# Designing a minibinder for the ribonuclease P protein component

The binder covers a surface of the ribonuclease P protein component from Alphaproteobacteria where strands and neighbouring helices expose hydrophobic patches among many arginines and lysines. The 64-residue minibinder meets it with an acidic N-terminal loop and two helices. All structures and binding outcomes here are computed predictions, with no assay behind them.

Target sequence: MSGRPALATLTKRADFVAASRAGRAGTPGFLLQARKRRETEADPTLVRVGFTCSKKVGNAVARNRAKRRLREAARTVLPEAGRPGWDYVLVGRAGATADRPYELLLGDLRRAVETVHAPKAPAP

Starting binder: DDDEWIDFEDFSEEERREFLINSLRFYLRLRRRSSGSSDRELKLYLIFLIDMAEDFADYLKERA

The two are predicted to dock like this:
């Protein structure tokens, strides 16, 4: 199990909007969006992650707490579970992101990544 | 710290509108694929969509 993909950050609003056109998984703690990049968009070996939330997450304290928790969850899970050449965006939800037990947020993210990458169910 | 975070409130009206429309289109496609009205995945996504719609409505009111 040598080598994990490098984890970089999204900094352009256009990349967040592009992710909104792609696959998604809702969780009790946040929304995950996942988009496969075009070969020309960035280093195809990178996993990139971005974070956003609406003001409906709560006041400034709750928003800052949600930001920290999502960042830590992504740094824990995406180097292992993310795919090279993909962009992931975690979108905070009102109250839930700040208050949900951290271990449950980690589980949410692992399952959400599985969901967005799951093939369509084959016929039995 | 803030390099990897873009607040939704920093998006332009057009970007917010596109984000919401894309989210609604995804929900409608997902709902069409699902036959159940109580699908847990659909419900969780709908809650998110409502949050985004309310944020956009508040944005528009603040501009007026």
């Amino acid at each position: 199990m040598s080598g994990r993909p490098a984890l970089a950050t999204l900094t352009k609003r256009a990349d967040f909007v592009a992710a909104s056109r792609a696959g998604r998984a809702g969780t009790p703690g946040f929304l995950l969006q996942a988009r496969k990049r075009r070969e020309t968009e960035a280093d195809p070996t990178l996993v990139r992650v971005g974070f956003t939330c609406s003001k409906k997450v709560g006041n400034a304290v709750a928003r800052n707490r949600a930001k920290r928790r999502l960042r830590e969850a992504a740094r824990t899970v995406l180097p292992e579970a993310g795919r090279p050449g993909w962009d992931y965006v975690l979108v905070g939800r009102a109250g839930a992101t700040a208050d949900r037990p951290y271990e449950l947020l980690l589980g949410d993210l692992r399952r959400a990544v599985e969901t967005v990458h799951a093939p369509k169910a084959p016929a039995p | 710290d803030d390099d990897e975070w873009i607040d939704f409130e920093d998006f332009s009206e057009e970007e917010r509108r596109e984000f919401l429309i894309n989210s609604l289109r995804f929900y409608l496609r997902l709902r069409r694929r699902s036959s159940g009205s109580s699908d847990r995945e659909l419900k969780l996504y709908l809650i998110f969509l409502i949050d985004m719609a309310e944020d956009f409505a508040d944005y528009l009111k603040e501009r007026a």

Each trial makes substitutions in the template, meaning the best binder so far.

Trial 1. I6->S/E15->Q/F48->W alters three binder contacts: I6 lies against target T11, K12, R13 and F16, E15 pairs with target R13, and F48 rests on target L31 and V91. With these changes, predicted affinity falls. The variant cannot be placed reliably, and lost hydrophobic contact, lost charge or added bulk could each be responsible.

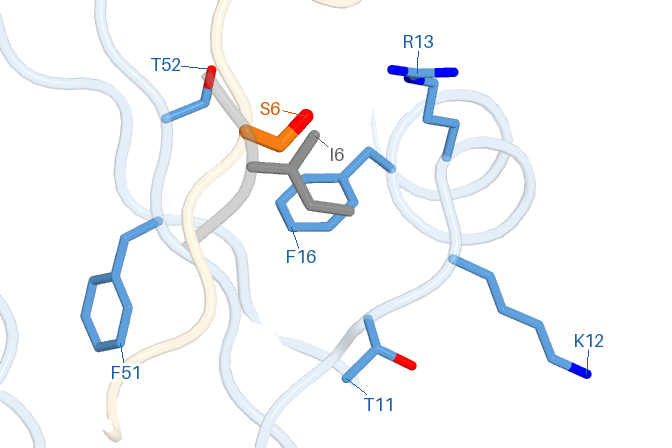
I6->S beside target T11, K12, R13 and F16, with the old side chain gray, the new one orange and target residues blue. The close-ups each come from a single predicted structure, whose polar contacts are dashed; the text counts only contacts that most of the models share.

Trial 2. In W5->F/F26->Y/D55->A, the outgoing tryptophan touches target F51, T52, C53 and K67, the phenylalanine target R24, and the aspartate target S54. The variant is expected to keep the template's affinity. Binder F5 retains the same partners, Y26 adds a hydrogen bond to the target R24 backbone, and A55 only grazes the surface. Small gains and losses may cancel.

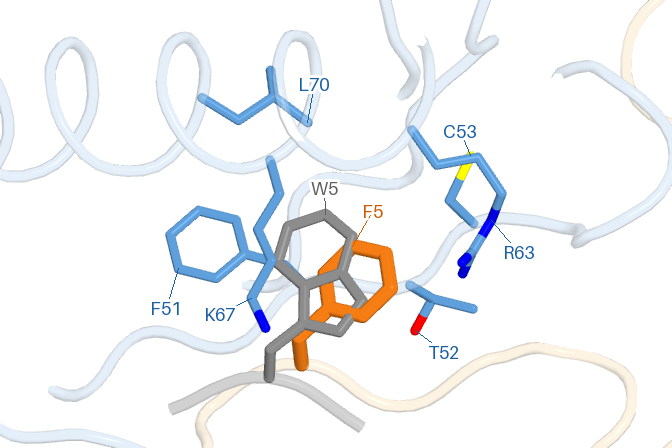
W5->F among target F51, T52, C53 and K67.

Trial 3. F26->Y alone adds a hydroxyl to the ring lying against target R24. The prediction: likely on par with the template. The hydrogen bond to the target R24 backbone appears again, perhaps only repaying the cost of taking those groups out of water.

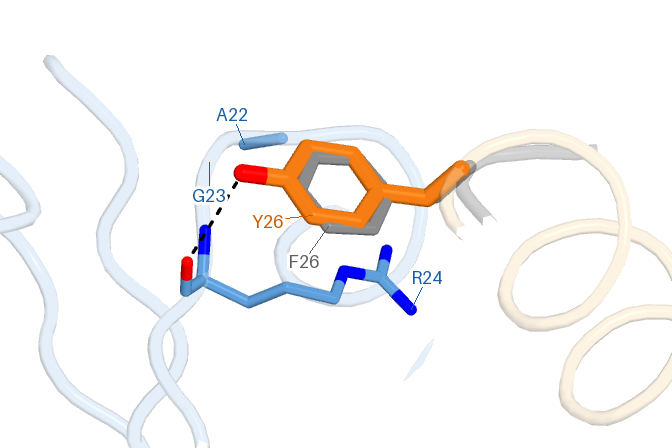
F26->Y beside target A22, G23 and R24.

Trial 4. D51->G removes a side chain in the second helix that brushes target K56 and A94. Modelled affinity holds steady. No dependable pose emerges, but the aspartate seems to contribute little in this template.

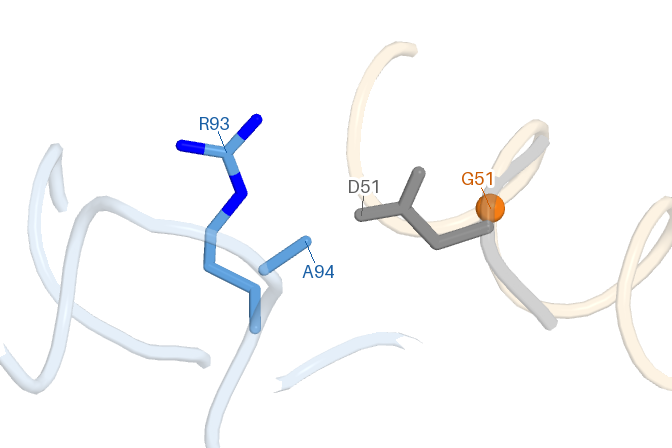
D51->G near target R93 and A94.

Trial 5. S23->Q lengthens a residue in the first helix that hydrogen-bonds to target R24. The variant is predicted to gain affinity, and becomes the template. Binder Q23 keeps that bond, while Y45 shifts its hydrogen bond to the target R24 backbone and D10 gains a backbone hydrogen bond with target R13. The longer reach may let the surrounding interface settle more favorably.

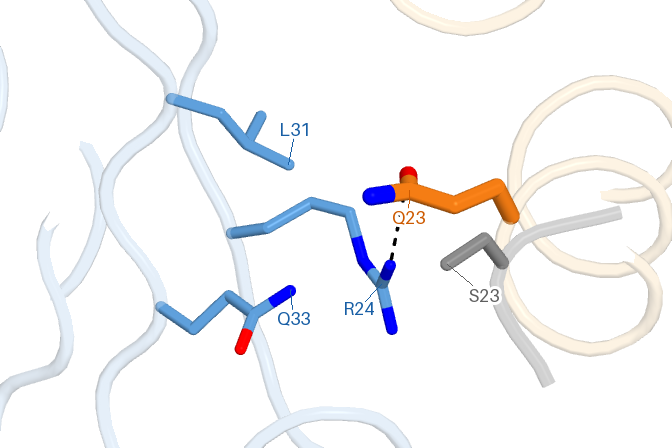
S23->Q with target R24, L31 and Q33.

Trial 6. E18->K/F26->L/D55->T replaces a glutamate paired with target R21, the ring on target R24, and an aspartate against target S54 and K55. The prediction: likely a far poorer binder than the template. No reliable pose is available. Lysine facing arginine should be repulsive, although its effect cannot be separated from the other substitutions.

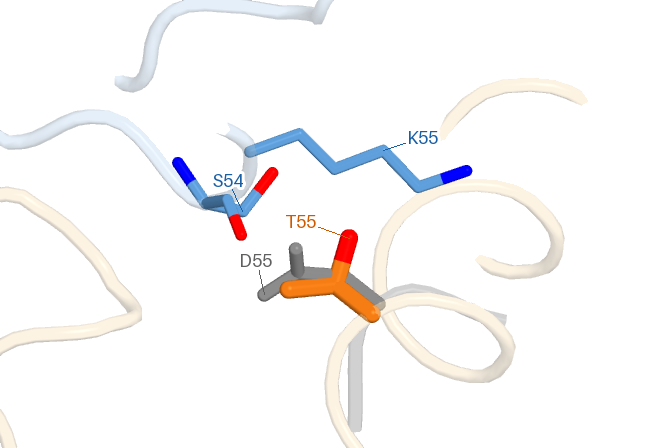
D55->T near target S54 and K55, with the variant laid onto the earlier design's pose.

Trial 7. E4->D/E15->R/E54->D changes the binder's salt-bridge partners for target R71 and R13, respectively, and a glutamate with no lasting contact. Computed affinity falls sharply. The new contacts are uncertain, but a shortened acid might miss target R71, and an arginine might repel target R13.

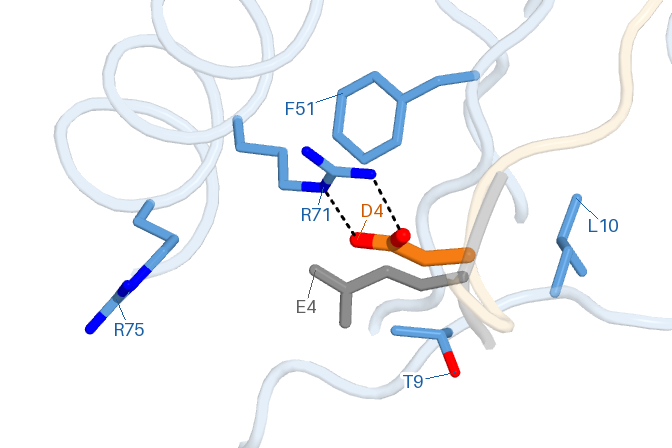
E4->D with target T9, R71 and R75.

Trial 8. R33->M removes a charge from the first helix, at a residue that just reaches target A123 near the chain's end. The variant is expected to lose affinity. It has no trustworthy pose, and so faint an original contact does not explain the loss.

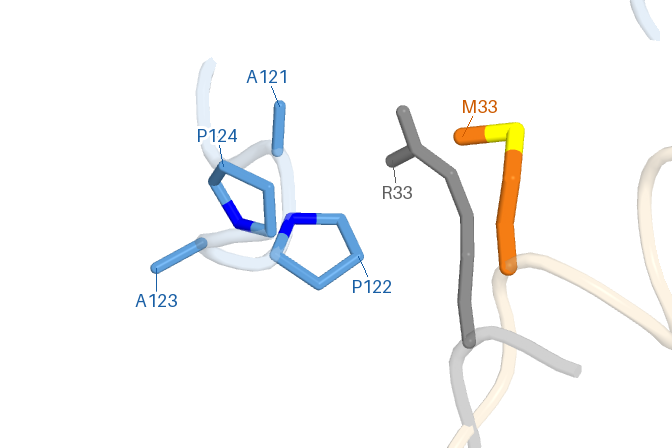
R33->M near target A121, P122, A123 and P124.

Trial 9. F26->Q exchanges the ring on target R24 for a flexible amide. The prediction: likely a poorer binder than the template. Although the glutamine cannot be placed with confidence, the tolerance of tyrosine in trial 3 suggests that an aromatic face matters here. Such rings can stack against the flat, charged end of arginine.

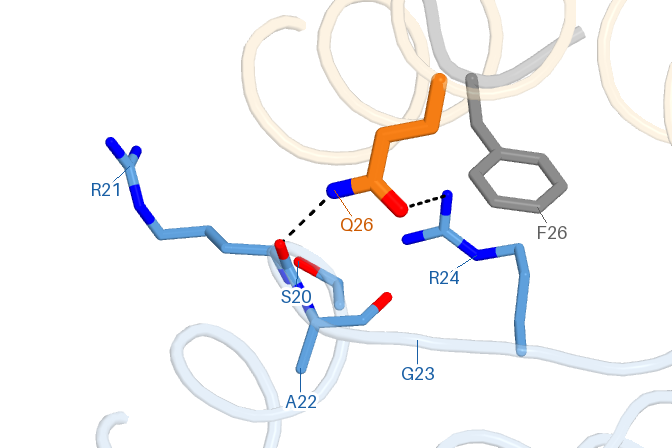
F26->Q beside target S20, R21 and R24.

Trial 10. W5->F now comes alone, at a loop position touching target F51, K67 and L70 in this template. Predicted affinity rises, and the substitution is carried forward. Binder F5 keeps those partners and adds target T52 and C53, suggesting that the smaller ring fits closer to the strand. In trial 2, the accompanying substitutions or the earlier template may have hidden this benefit.

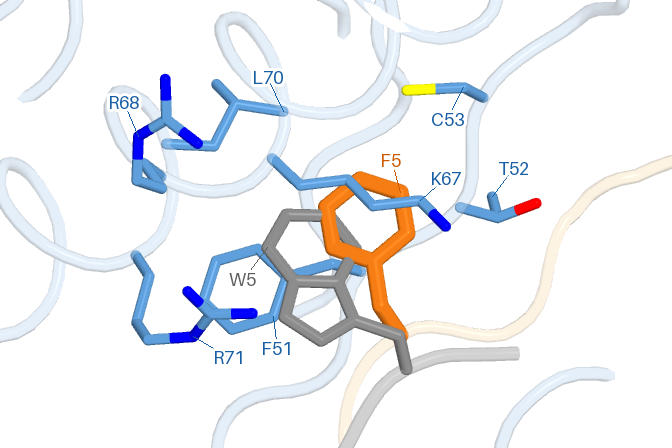
W5->F among target F51, T52, C53, K67 and L70.

Trial 11. M52->F puts a ring in the second helix, where methionine lightly contacts target L31. The variant is predicted to lose affinity. Binder F52 reaches target S54 and V91, but contacts elsewhere with target R13, V17 and G26 are lost. In this template, accommodating the rigid ring may cost more than it returns.

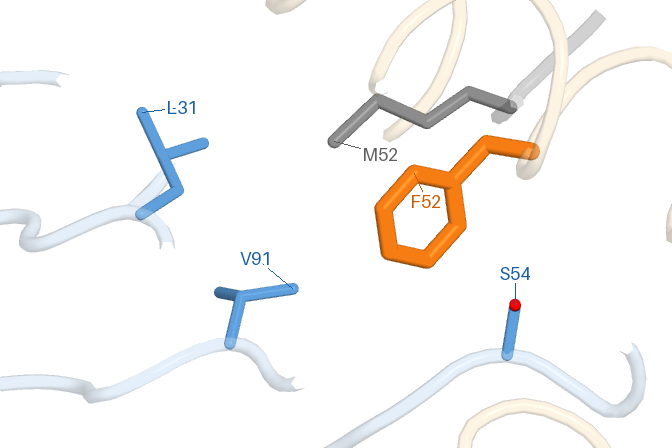
M52->F with target L31, S54 and V91.

Trial 12. D3->E extends a loop acid that skims target L10 and T11. The prediction: likely level with the template. Binder E3 remains peripheral, which may explain the result, although D2 and D7 gain salt bridges to target K67 and R63.

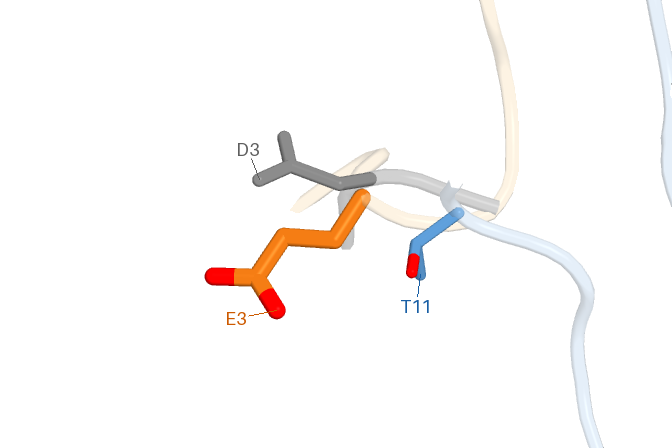
D3->E beside target T11.

Trial 13. F5->N/D55->Y/E62->W replaces the ring on the target F51 patch, an aspartate grazing target S54 through K56, and a glutamate paired with target K55. Modelled affinity drops steeply. No pose is convincing. Losing the ring and a salt bridge while adding bulky side chains offers several possible causes, none isolated.

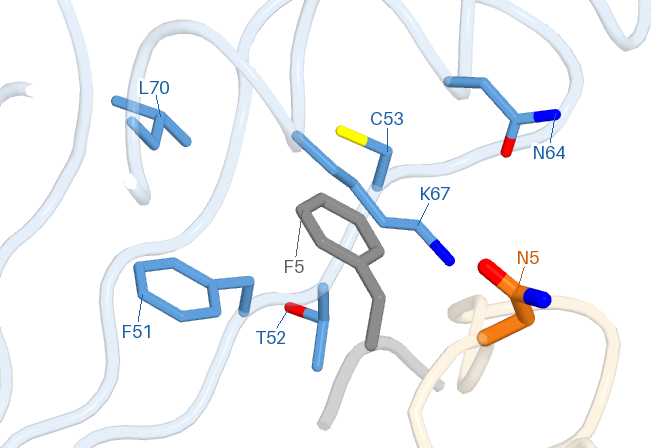
F5->N among target F51, T52, C53 and K67.

Trial 14. D7->E/F26->D/M52->Q alters a salt bridge to target K67, the ring on target R24, and a light contact with target L31. The variant is expected to lose much of its affinity. Its placement is unresolved. Removing the ring plausibly contributes, as in trial 9, and an acid facing arginine does not rescue this combination.

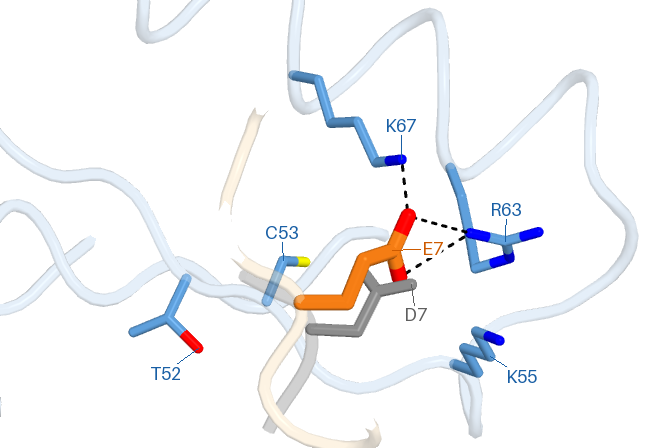
D7->E near target K55, R63 and K67.

Trial 15. D3->E/F19->I/Y45->Q changes the peripheral loop acid, a ring against target V17 and S20, and a tyrosine that contacts target R24, A25, G26 and L31 and hydrogen-bonds to the backbone there. The prediction: likely a far better binder, so all three enter the template. Binder I19 keeps the same partners, Q45 lies against target R24, and E41 and D55 gain hydrogen bonds to the backbone of target G26 and K56, although the loop loses some backbone bonds. Smaller side chains may let the helices seat better. Since D3->E alone is neutral, the gain probably involves one or both of the others.

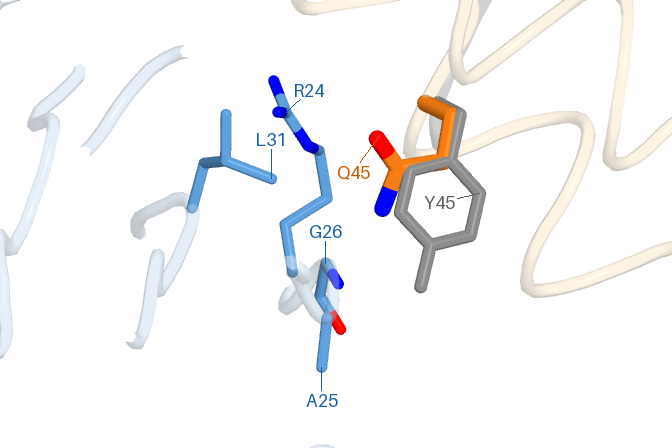
Y45->Q with target R24, A25, G26 and L31.

Trial 16. K61->E reverses a charge in the second helix, at a position with no persistent target contact. Computed affinity holds steady. The glutamate also finds no partner, suggesting that extra negative charge does little away from the interface.

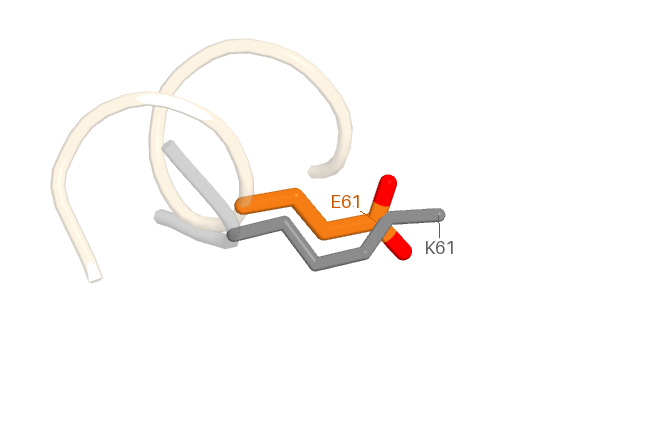
K61->E, with no target residue close enough to draw.

Trial 17. R25->K swaps basic residues at a position in the first helix that makes no stable contact with the target. The variant is expected to keep the template's affinity. Lysine likewise stays unengaged and preserves the charge, which probably explains the indifference.

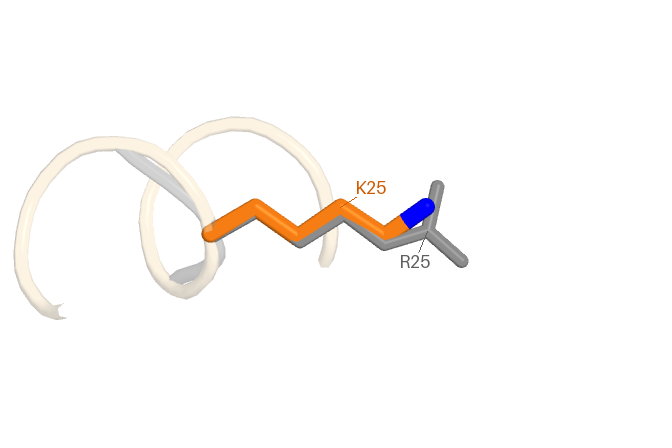
R25->K, with no target residue near enough to show.

Trial 18. M52->F returns, with the methionine now resting on target S54. The prediction: likely on par with the template, which is retained. Binder F52 touches target L31 and V91, while D55 loses its hydrogen bond to target K56, apparently an even trade. Comparison with trial 11 suggests that a substitution's effect depends on the surrounding design.

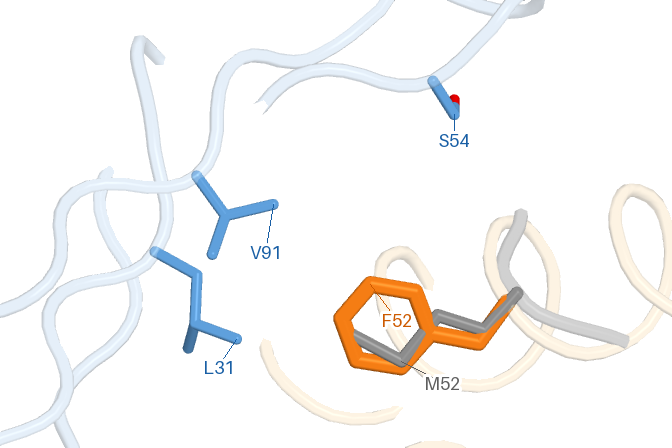
M52->F beside target L31, S54 and V91.

The best design comes from trial 15 and carries D3->E/W5->F/F19->I/S23->Q/Y45->Q. It is predicted to bind far better than the starting binder, with a confidently modelled interface.

Final binder: DDEEFIDFEDFSEEERREILINQLRFYLRLRRRSSGSSDRELKLQLIFLIDMAEDFADYLKERA

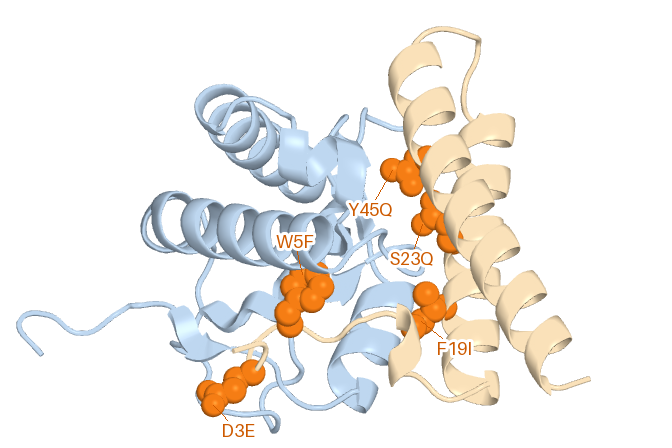
The final complex, with the target pale blue, the binder pale orange and side chains that differ from the start as orange spheres.

The predictions favor hydrophobic anchors bordered by well-placed acids. Binder position 5 prefers phenylalanine against target F51, T52, C53 and K67. Target R24 is best served by phenylalanine or tyrosine at binder position 26 and glutamine at 23. The smaller binder residues I19 and Q45 are favored together, although their separate contributions are unknown. Binder I6 and F11 cover target F16, and binder F48 covers target F30 and L31.

Around these anchors, binder E4 pairs with target R71 and R75, E15 with target R13, and E18 with target R21. Further binder acids meet target K55, R63, K67 and R93. The predictions discourage removing the ring at binder position 26 and, on evidence from combined substitutions only, making positions 5 or 6 polar or putting positive charges at 15 or 18. A ring at binder position 52 brings no predicted benefit, nor do the substitutions tried away from the interface.